# Fitting a nanobody to a phage tail terminator

The site on the tail terminator of a tailed phage (Caudoviricetes) poses a mixed chemical problem. Its β-strands expose hydrophobic side chains next to an aspartate, while nearby loops present a proline among charged and amide groups. A binder has to cover the nonpolar surface without leaving buried polar groups unpartnered. The structures and binding outcomes below all come from prediction rather than measurement.

Target sequence: MDRRLQLHEILKALVPNVYFQQPPSNGMTYPCIVYKRDAEDTNHANNSVYRSKKRYQVEVIDRNPDSTIPDAVSKLPFCSFSRFFVVDNLNHDIYNLYF

Starting nanobody: QVQLVESGGGLVQPGGSLRLSCVASGFTYLPIIRTRMGWFRQAPGKEREGLSRISSSSSGATSYSDSVKGRFTISRDNAKNTVYLQMNSLKPEDTAVYYCARLSFSLITGEANIYWGQGTQVTVSS

Predicted structure:
């Protein structure tokens, strides 16, 4: 199975609505995860474990500020929290994930 | 009447420290309302960014943006309805208006709301 499709199934285990790169044109259902392929991280370039993996940006979007989905994402291997913001009462938590 | 009031801002030299406070009043605790307190900042000409959040639960789970991780610490005192932001190793790029926010979500209605304080200015300059 393609590595990206394996990651997609891992993320779907955390939340039902998972979108790759582009959200749907008719709107998104929350809570959800949106993820996309990201630029290579030069800070890990000399580590063989990281070099065998691709870098993704994973964005958790939930109206519930006490959502447990960000905690579940943070526990994935090679995953680190990056930043958060709130727009239109939606909480956005953004992670860097190597897979 | 729901109110969030920030204090503790001011002028500080690079490398210095400040402690911001946010006192909440007029909020009623309800088990069906999930809440999280957070600190945000907005520099001139920039969008407001999230810095840190703390859960209202007894565990007090916290999160930090990369820009402040390791330098800023969020904490709370529920008896005083107060949330704090300890800011260490301040840099000129930390200059901004700092806002406290209360994020709420009803488990029954699914309604989400955010309440903002008026903000307190932090200036990091020689």
């Amino acid at each position: 199975m393609d590595r990206r499709l394996q990651l997609h199934e891992i993320l779907k285990a955390l939340v039902p609505n998972v979108y790759f790169q582009q959200p749907p044109s008719n709107g998104m259902t929350y809570p959800c995860i949106v993820y996309k392929r990201d630029a290579e991280d030069t800070n890990h370039a000399n580590n063989s474990v990281y070099r065998s993996k691709k870098r993704y940006q994973v964005e958790v979007i939930d109206r519930n500020p006490d959502s447990t989905i960000p905690d579940a994402v943070s526990k994935l291997p090679f995953c680190s929290f990056s930043r958060f913001f709130v727009v239109d009462n939606l909480n956005h938590d953004i992670y860097n994930l190597y897979f | 009447q729901v109110q969030l009031v920030e204090s503790g801002g001011g002028l500080v030299q690079p490398g210095g420290s400040l402690r911001l406070s946010c006192v909440a009043s007029g909020f009623t605790y309800l088990p069906i309302i999930r809440t999280r307190m957070g600190w945000f900042r907005q520099a001139p000409g920039k969008e407001r960014e999230g810095l840190s959040r703390i859960s209202s639960s007894s565990s007090g789970a916290t999160s930090y943006s990369d820009s402040v991780k390791g330098r800023f610490t969020i904490s709370r005192d529920n008896a005083k309805n107060t949330v704090y932001l300890q800011m260490n190793s301040l840099k000129p790029e930390d200059t901004a208006v700092y806002y406290c926010a209360r994020l709420s979500f009803s488990l029954i209605t699914g309604e989400a709301n955010i309440y903002w304080g008026q903000g307190t200015q932090v200036t990091v300059s020689s």

Residues are numbered sequentially along each chain, not by an antibody scheme.

In the starting model, the nanobody's framework meets the target's strands. Binder Gly50 and Asp66 form backbone hydrogen bonds with target Phe84 and Ser82, respectively, and binder Phe40 rests against target Phe84 and Val86. Among the nanobody's binding loops, CDR1 faces target Pro65 and Asp66, CDR2 reaches target Phe84 and Asp93, and CDR3 touches target Arg63 through Pro65, Val86 and Asn89.

Every mutation is in the binder. Each mutant is built on, and compared with, the incumbent, meaning the best design so far.

## 1. Serine 104 to aspartate

Serine 104 to aspartate is predicted to reduce affinity relative to the starting design. Ser104, in CDR3, only grazes target Pro65, and the mutant cannot be placed reliably on the target. One possible reason is that a carboxylate loses water here without gaining a partner.

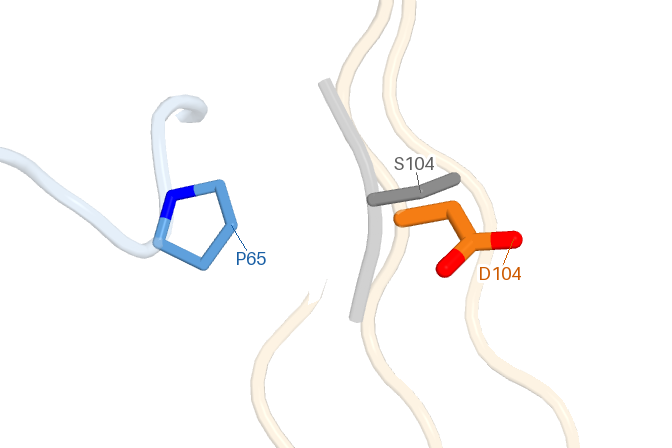
Serine 104 to aspartate beside target Pro65, with the old side chain gray, the new one orange and the target blue. These views use one predicted model apiece and draw its polar contacts as dashes; the text counts only contacts that most of the models share.

## 2. Arginine 53 to tyrosine, serine 104 to glycine

Together, these mutations are a large predicted loss for binding. Arg53, in CDR2, lies against target Phe84 and forms a salt bridge with target Asp93. Tyrosine lacks the charge for that bridge, and glycine may loosen CDR3. No dependable binding geometry emerges, and the two effects cannot be separated.

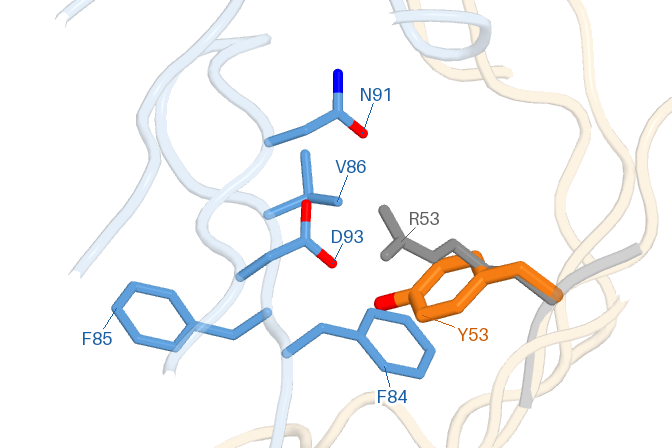
Arginine 53 to tyrosine, overlaid on the incumbent's pose, with target Phe84, Phe85, Val86, Asn91 and Asp93.

## 3. Leucine 30 to serine

In the model, leucine 30 to serine appears to improve binding, and this mutant becomes the incumbent. Neither residue at this CDR1 position keeps steady contact with the target, so the contacts do not explain the gain.

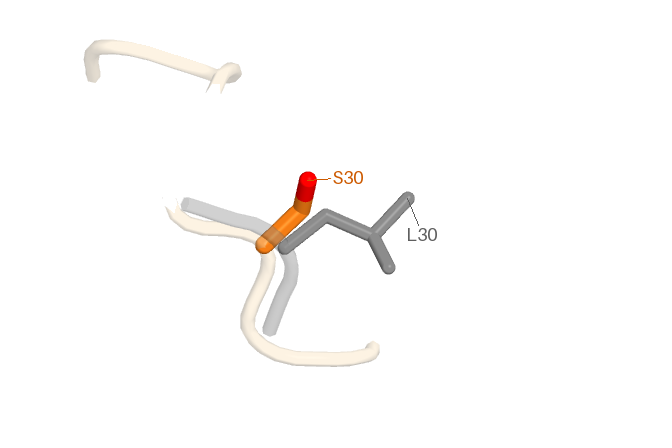
Leucine 30 to serine, with no target residue near enough to draw.

## 4. Isoleucine 114 to valine

With isoleucine 114 changed to valine, predicted binding is enhanced, and Val114 joins Ser30 in the incumbent. Ile114, in CDR3, touches target Val86 and Asn89, whereas valine, one carbon smaller, keeps only the Asn89 contact. A gain despite less contact suggests that a compact side chain fits more comfortably here.

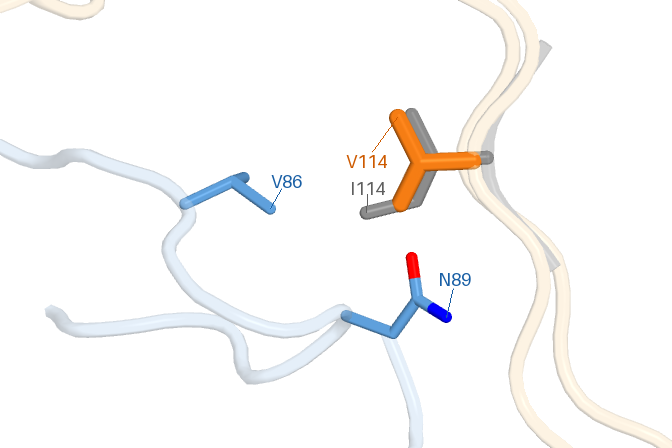
Isoleucine 114 to valine beside target Val86 and Asn89.

## 5. Threonine 35 to arginine

Checked computationally, threonine 35 to arginine looks like a severe downgrade. Thr35, in CDR1, only brushes target Pro65, and the mutant's placement is uncertain. A long cation between binder Arg34 and Arg36 may disturb the way those neighbors meet target Pro65 and Asp66.

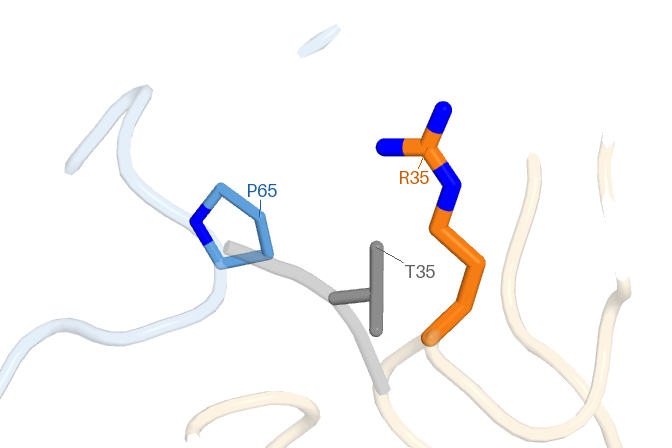
Threonine 35 to arginine beside target Pro65.

## 6. Valine 114 to threonine

With valine 114 changed to threonine, affinity is expected to stay about the same, so the incumbent keeps valine. Threonine has a similar shape but replaces packing against target Asn89 with hydrogen bonding, partly through backbone. Binder Leu103 also gains contact with target Val86. The new bonds may merely repay the cost of removing water from polar groups.

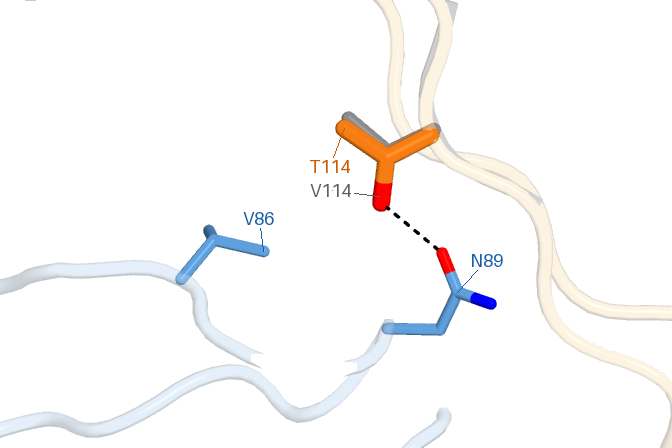
Valine 114 to threonine beside target Val86 and Asn89.

## 7. Valine 114 to glutamine

Compared with the incumbent, valine 114 to glutamine is predicted to reduce affinity sharply. Valine sits against target Asn89, while the mutant yields no trustworthy complex. Because threonine is tolerated, glutamine's length is a likelier cause than its polarity.

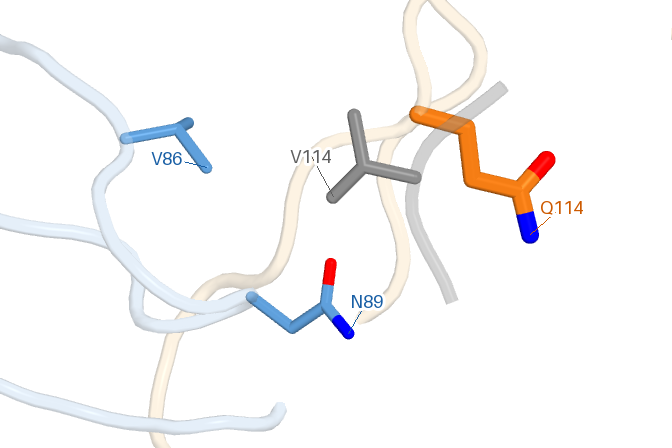
Valine 114 to glutamine, overlaid on the incumbent's pose, with target Val86 and Asn89.

## 8. Glycine 110 to valine

Glycine 110 to valine is a heavy loss for computed binding. Gly110 makes only glancing contact with target Arg63, and valine's contacts cannot be assigned with confidence. Glycine fits tight spaces and permits unusual backbone angles, so a branched replacement may crowd the target or reshape CDR3.

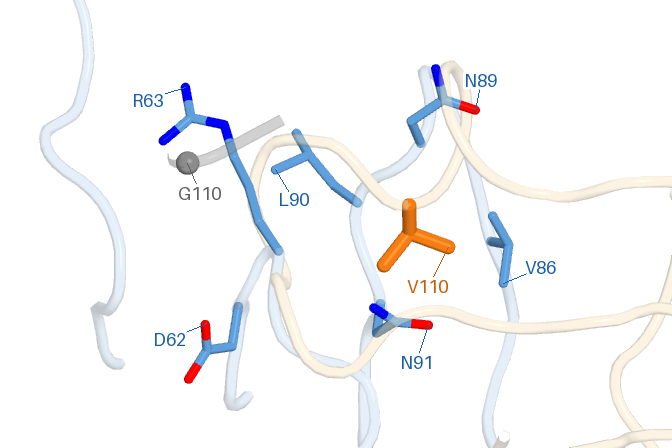
Glycine 110 to valine, overlaid on the incumbent's pose, with target residues including Arg63, Val86 and Asn89.

## 9. Leucine 103 to tryptophan

Leucine 103 to tryptophan appears to impair modelled binding greatly. Leu103, in CDR3, rests on the nonpolar ring of target Pro65, and the mutant finds no convincing fit. Tryptophan is also hydrophobic, so its much larger side chain is the probable difficulty.

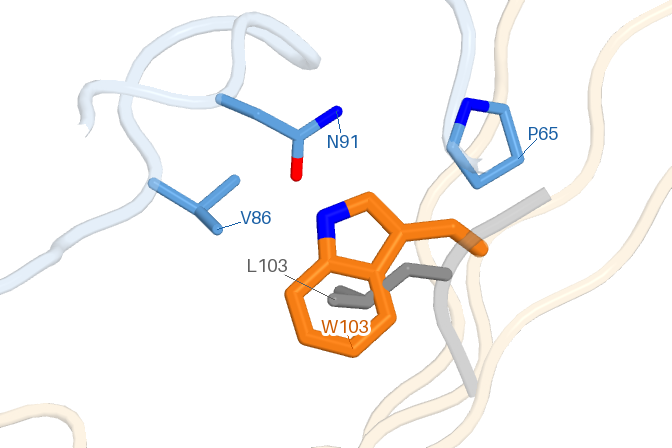
Leucine 103 to tryptophan beside target Pro65, Val86 and Asn91.

## 10. Arginine 53 to valine

With arginine 53 changed to valine, predicted binding is greatly diminished. Valine has neither arginine's reach along target Phe84 nor a charge to pair with target Asp93, and the complex becomes poorly defined. Replacing Arg53 is therefore costly even without a second mutation.

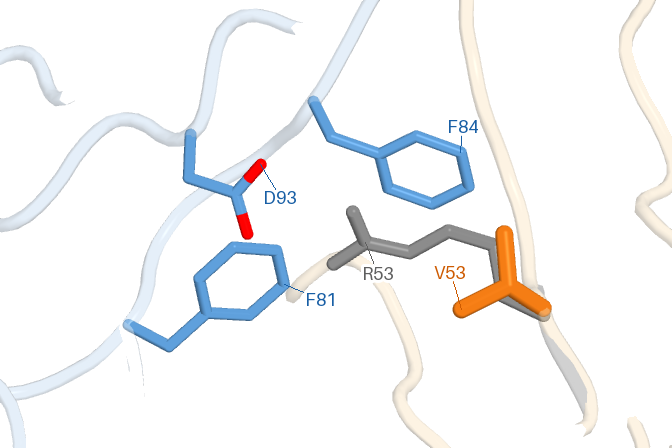
Arginine 53 to valine, overlaid on the incumbent's pose, with target Phe81, Phe84 and Asp93.

## 11. Arginine 53 to tyrosine, leucine 103 to isoleucine

Evaluated in silico, this pair looks like a major downgrade. Tyrosine removes the charge facing target Asp93, while isoleucine moves a branch point in the side chain that meets target Pro65. The mutant has no reliable orientation. Losing Arg53 could be sufficient cause, so isoleucine's own effect remains unknown.

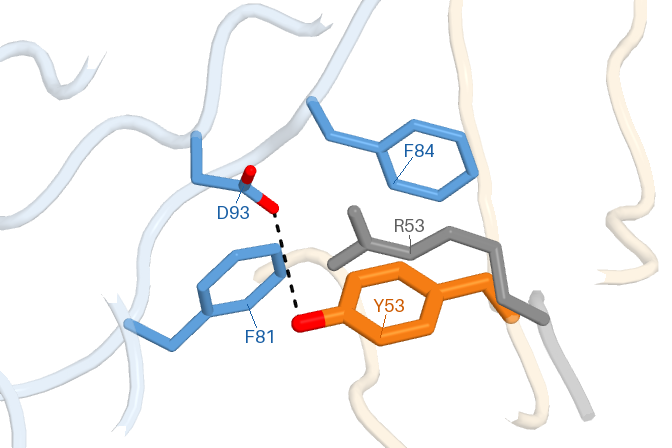
Arginine 53 to tyrosine beside target Phe81, Phe84 and Asp93.

## 12. Arginine 53 to isoleucine, valine 114 to serine

With both mutations, affinity is expected to fall steeply. Isoleucine cannot form the salt bridge to target Asp93, and serine offers target Asn89 less surface than valine does. The new contacts are unresolved, and serine cannot be judged apart from the loss of arginine.

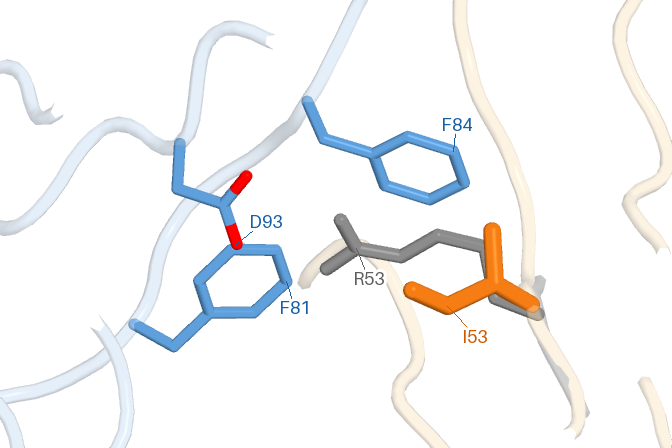
Arginine 53 to isoleucine, overlaid on the incumbent's pose, with target Phe81, Phe84 and Asp93.

## 13. Arginine 53 to phenylalanine

Arginine 53 to phenylalanine is predicted to leave affinity far below the incumbent's. An aromatic ring could in principle stack on target Phe84, yet no credible arrangement results. Hydrophobic surface apparently cannot replace the charge pairing with target Asp93.

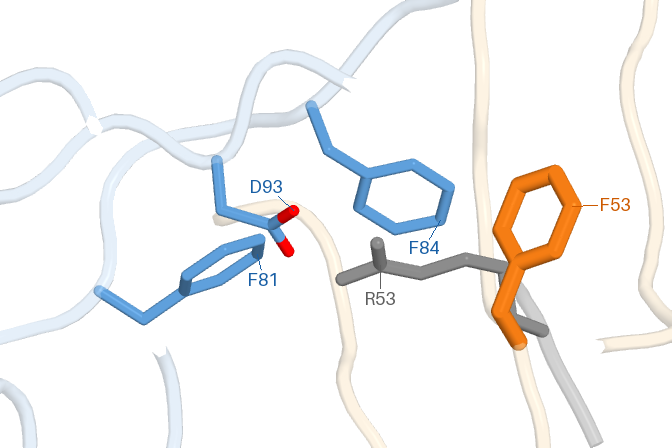
Arginine 53 to phenylalanine beside target Phe81, Phe84 and Asp93.

## 14. Arginine 36 to methionine, arginine 53 to tryptophan

This combination is a large loss for modelled binding. In the starting complex, Arg36 touches target Pro65, hydrogen-bonds to its backbone and pairs with target Asp66. Methionine lacks that polar chemistry, and tryptophan cannot supply the bridge to target Asp93. The mutant's position is uncertain, as is each mutation's share of the loss.

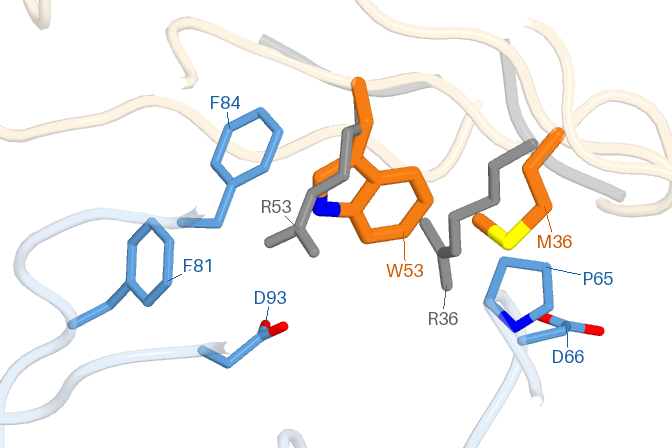
Arginine 36 to methionine and arginine 53 to tryptophan, overlaid on the incumbent's pose, with target Pro65, Asp66, Phe81, Phe84 and Asp93.

## 15. Arginine 34 to tyrosine, serine 55 to leucine

In the prediction, these mutations appear to impair binding severely. Arg34 lies against target Asn64 and Asp66, whereas Ser55, in CDR2, has no lasting target contact. The mutant settles into no clear binding mode. Removing a cation near the target's aspartate may be responsible, but so may the added bulk in CDR2.

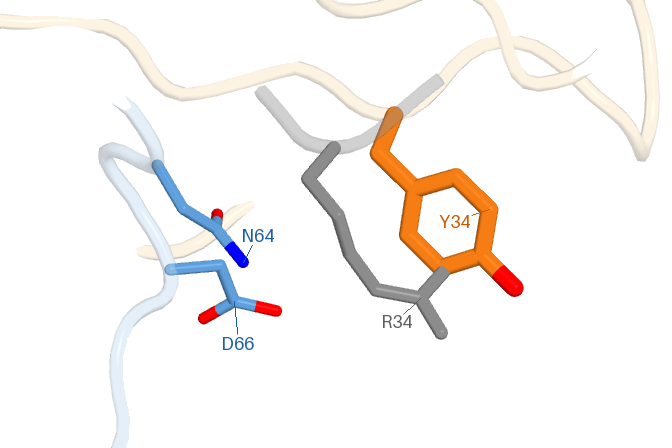
Arginine 34 to tyrosine, overlaid on the incumbent's pose, with target Asn64 and Asp66.

## 16. Asparagine 113 to threonine, valine 114 to asparagine

With both mutations present, computed binding appears enhanced, and the mutant becomes the incumbent. Asn114 keeps valine's contact with target Asn89 and adds a hydrogen bond, while Thr113 gives up Asn113's faint touch on that residue. Elsewhere, binder Leu103 and Trp116 gain contact with target Val86, and binder Ala112 loses its backbone hydrogen bond to target Asn89.

Asparagine, one methylene shorter than glutamine, may hold its amide at a more suitable distance. Neither mutation is tested alone, however, so the gain belongs to the pair.

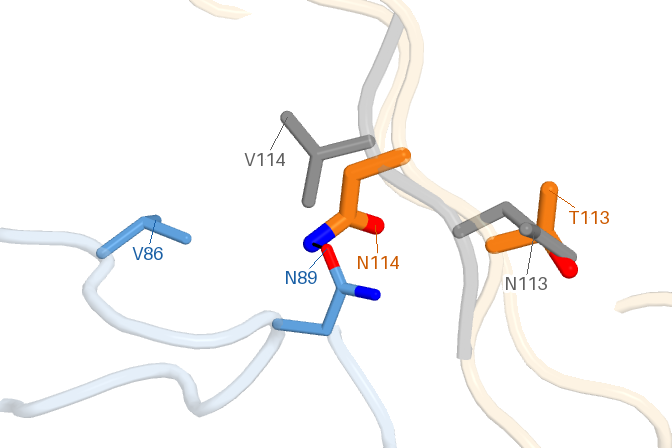
Asparagine 113 to threonine and valine 114 to asparagine, with target Val86 and Asn89.

## What this target asks of a binder

Mutant 16 is the best design overall and is predicted to bind far better than the start, with a confidently modelled interface. It carries leucine 30 to serine, asparagine 113 to threonine and, by way of valine, isoleucine 114 to asparagine.

Final sequence: QVQLVESGGGLVQPGGSLRLSCVASGFTYSPIIRTRMGWFRQAPGKEREGLSRISSSSSGATSYSDSVKGRFTISRDNAKNTVYLQMNSLKPEDTAVYYCARLSFSLITGEATNYWGQGTQVTVSS

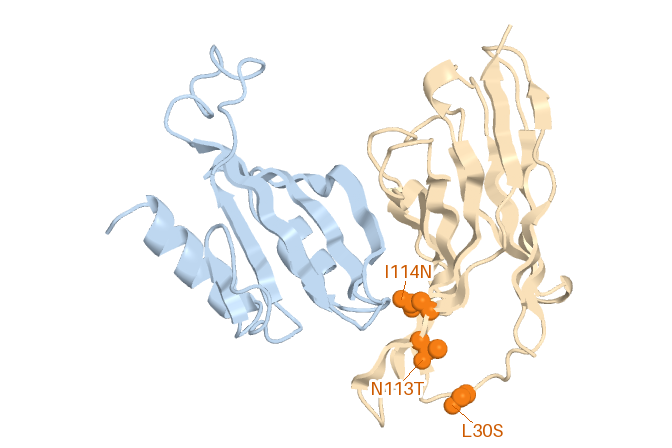
The final complex, with the target pale blue, the binder pale orange and side chains that differ from the start as orange spheres.

The predictions most clearly favor arginine at binder position 53, where it can lie along target Phe84 and pair with target Asp93. Around it, the favored design keeps backbone hydrogen bonds from binder Gly50 and Asp66 to the target's strand. Binder Phe40, Leu103, Phe105 and Trp116 together cover the nonpolar surface of target Pro65, Phe84 and Val86. Binder Arg34 and Arg36 seem worth keeping beside target Asp66 and Pro65, although each is changed only in a double mutant.

Opposite target Asn89, the predictions favor a compact residue at binder position 114: valine, threonine or, best of those tried, asparagine together with Thr113. They also prefer serine to leucine at position 30, for no evident contact reason. They disfavor uncharged replacements for Arg53, aspartate at 104, glutamine at 114, and the added bulk of arginine at 35, tryptophan at 103 or valine at 110.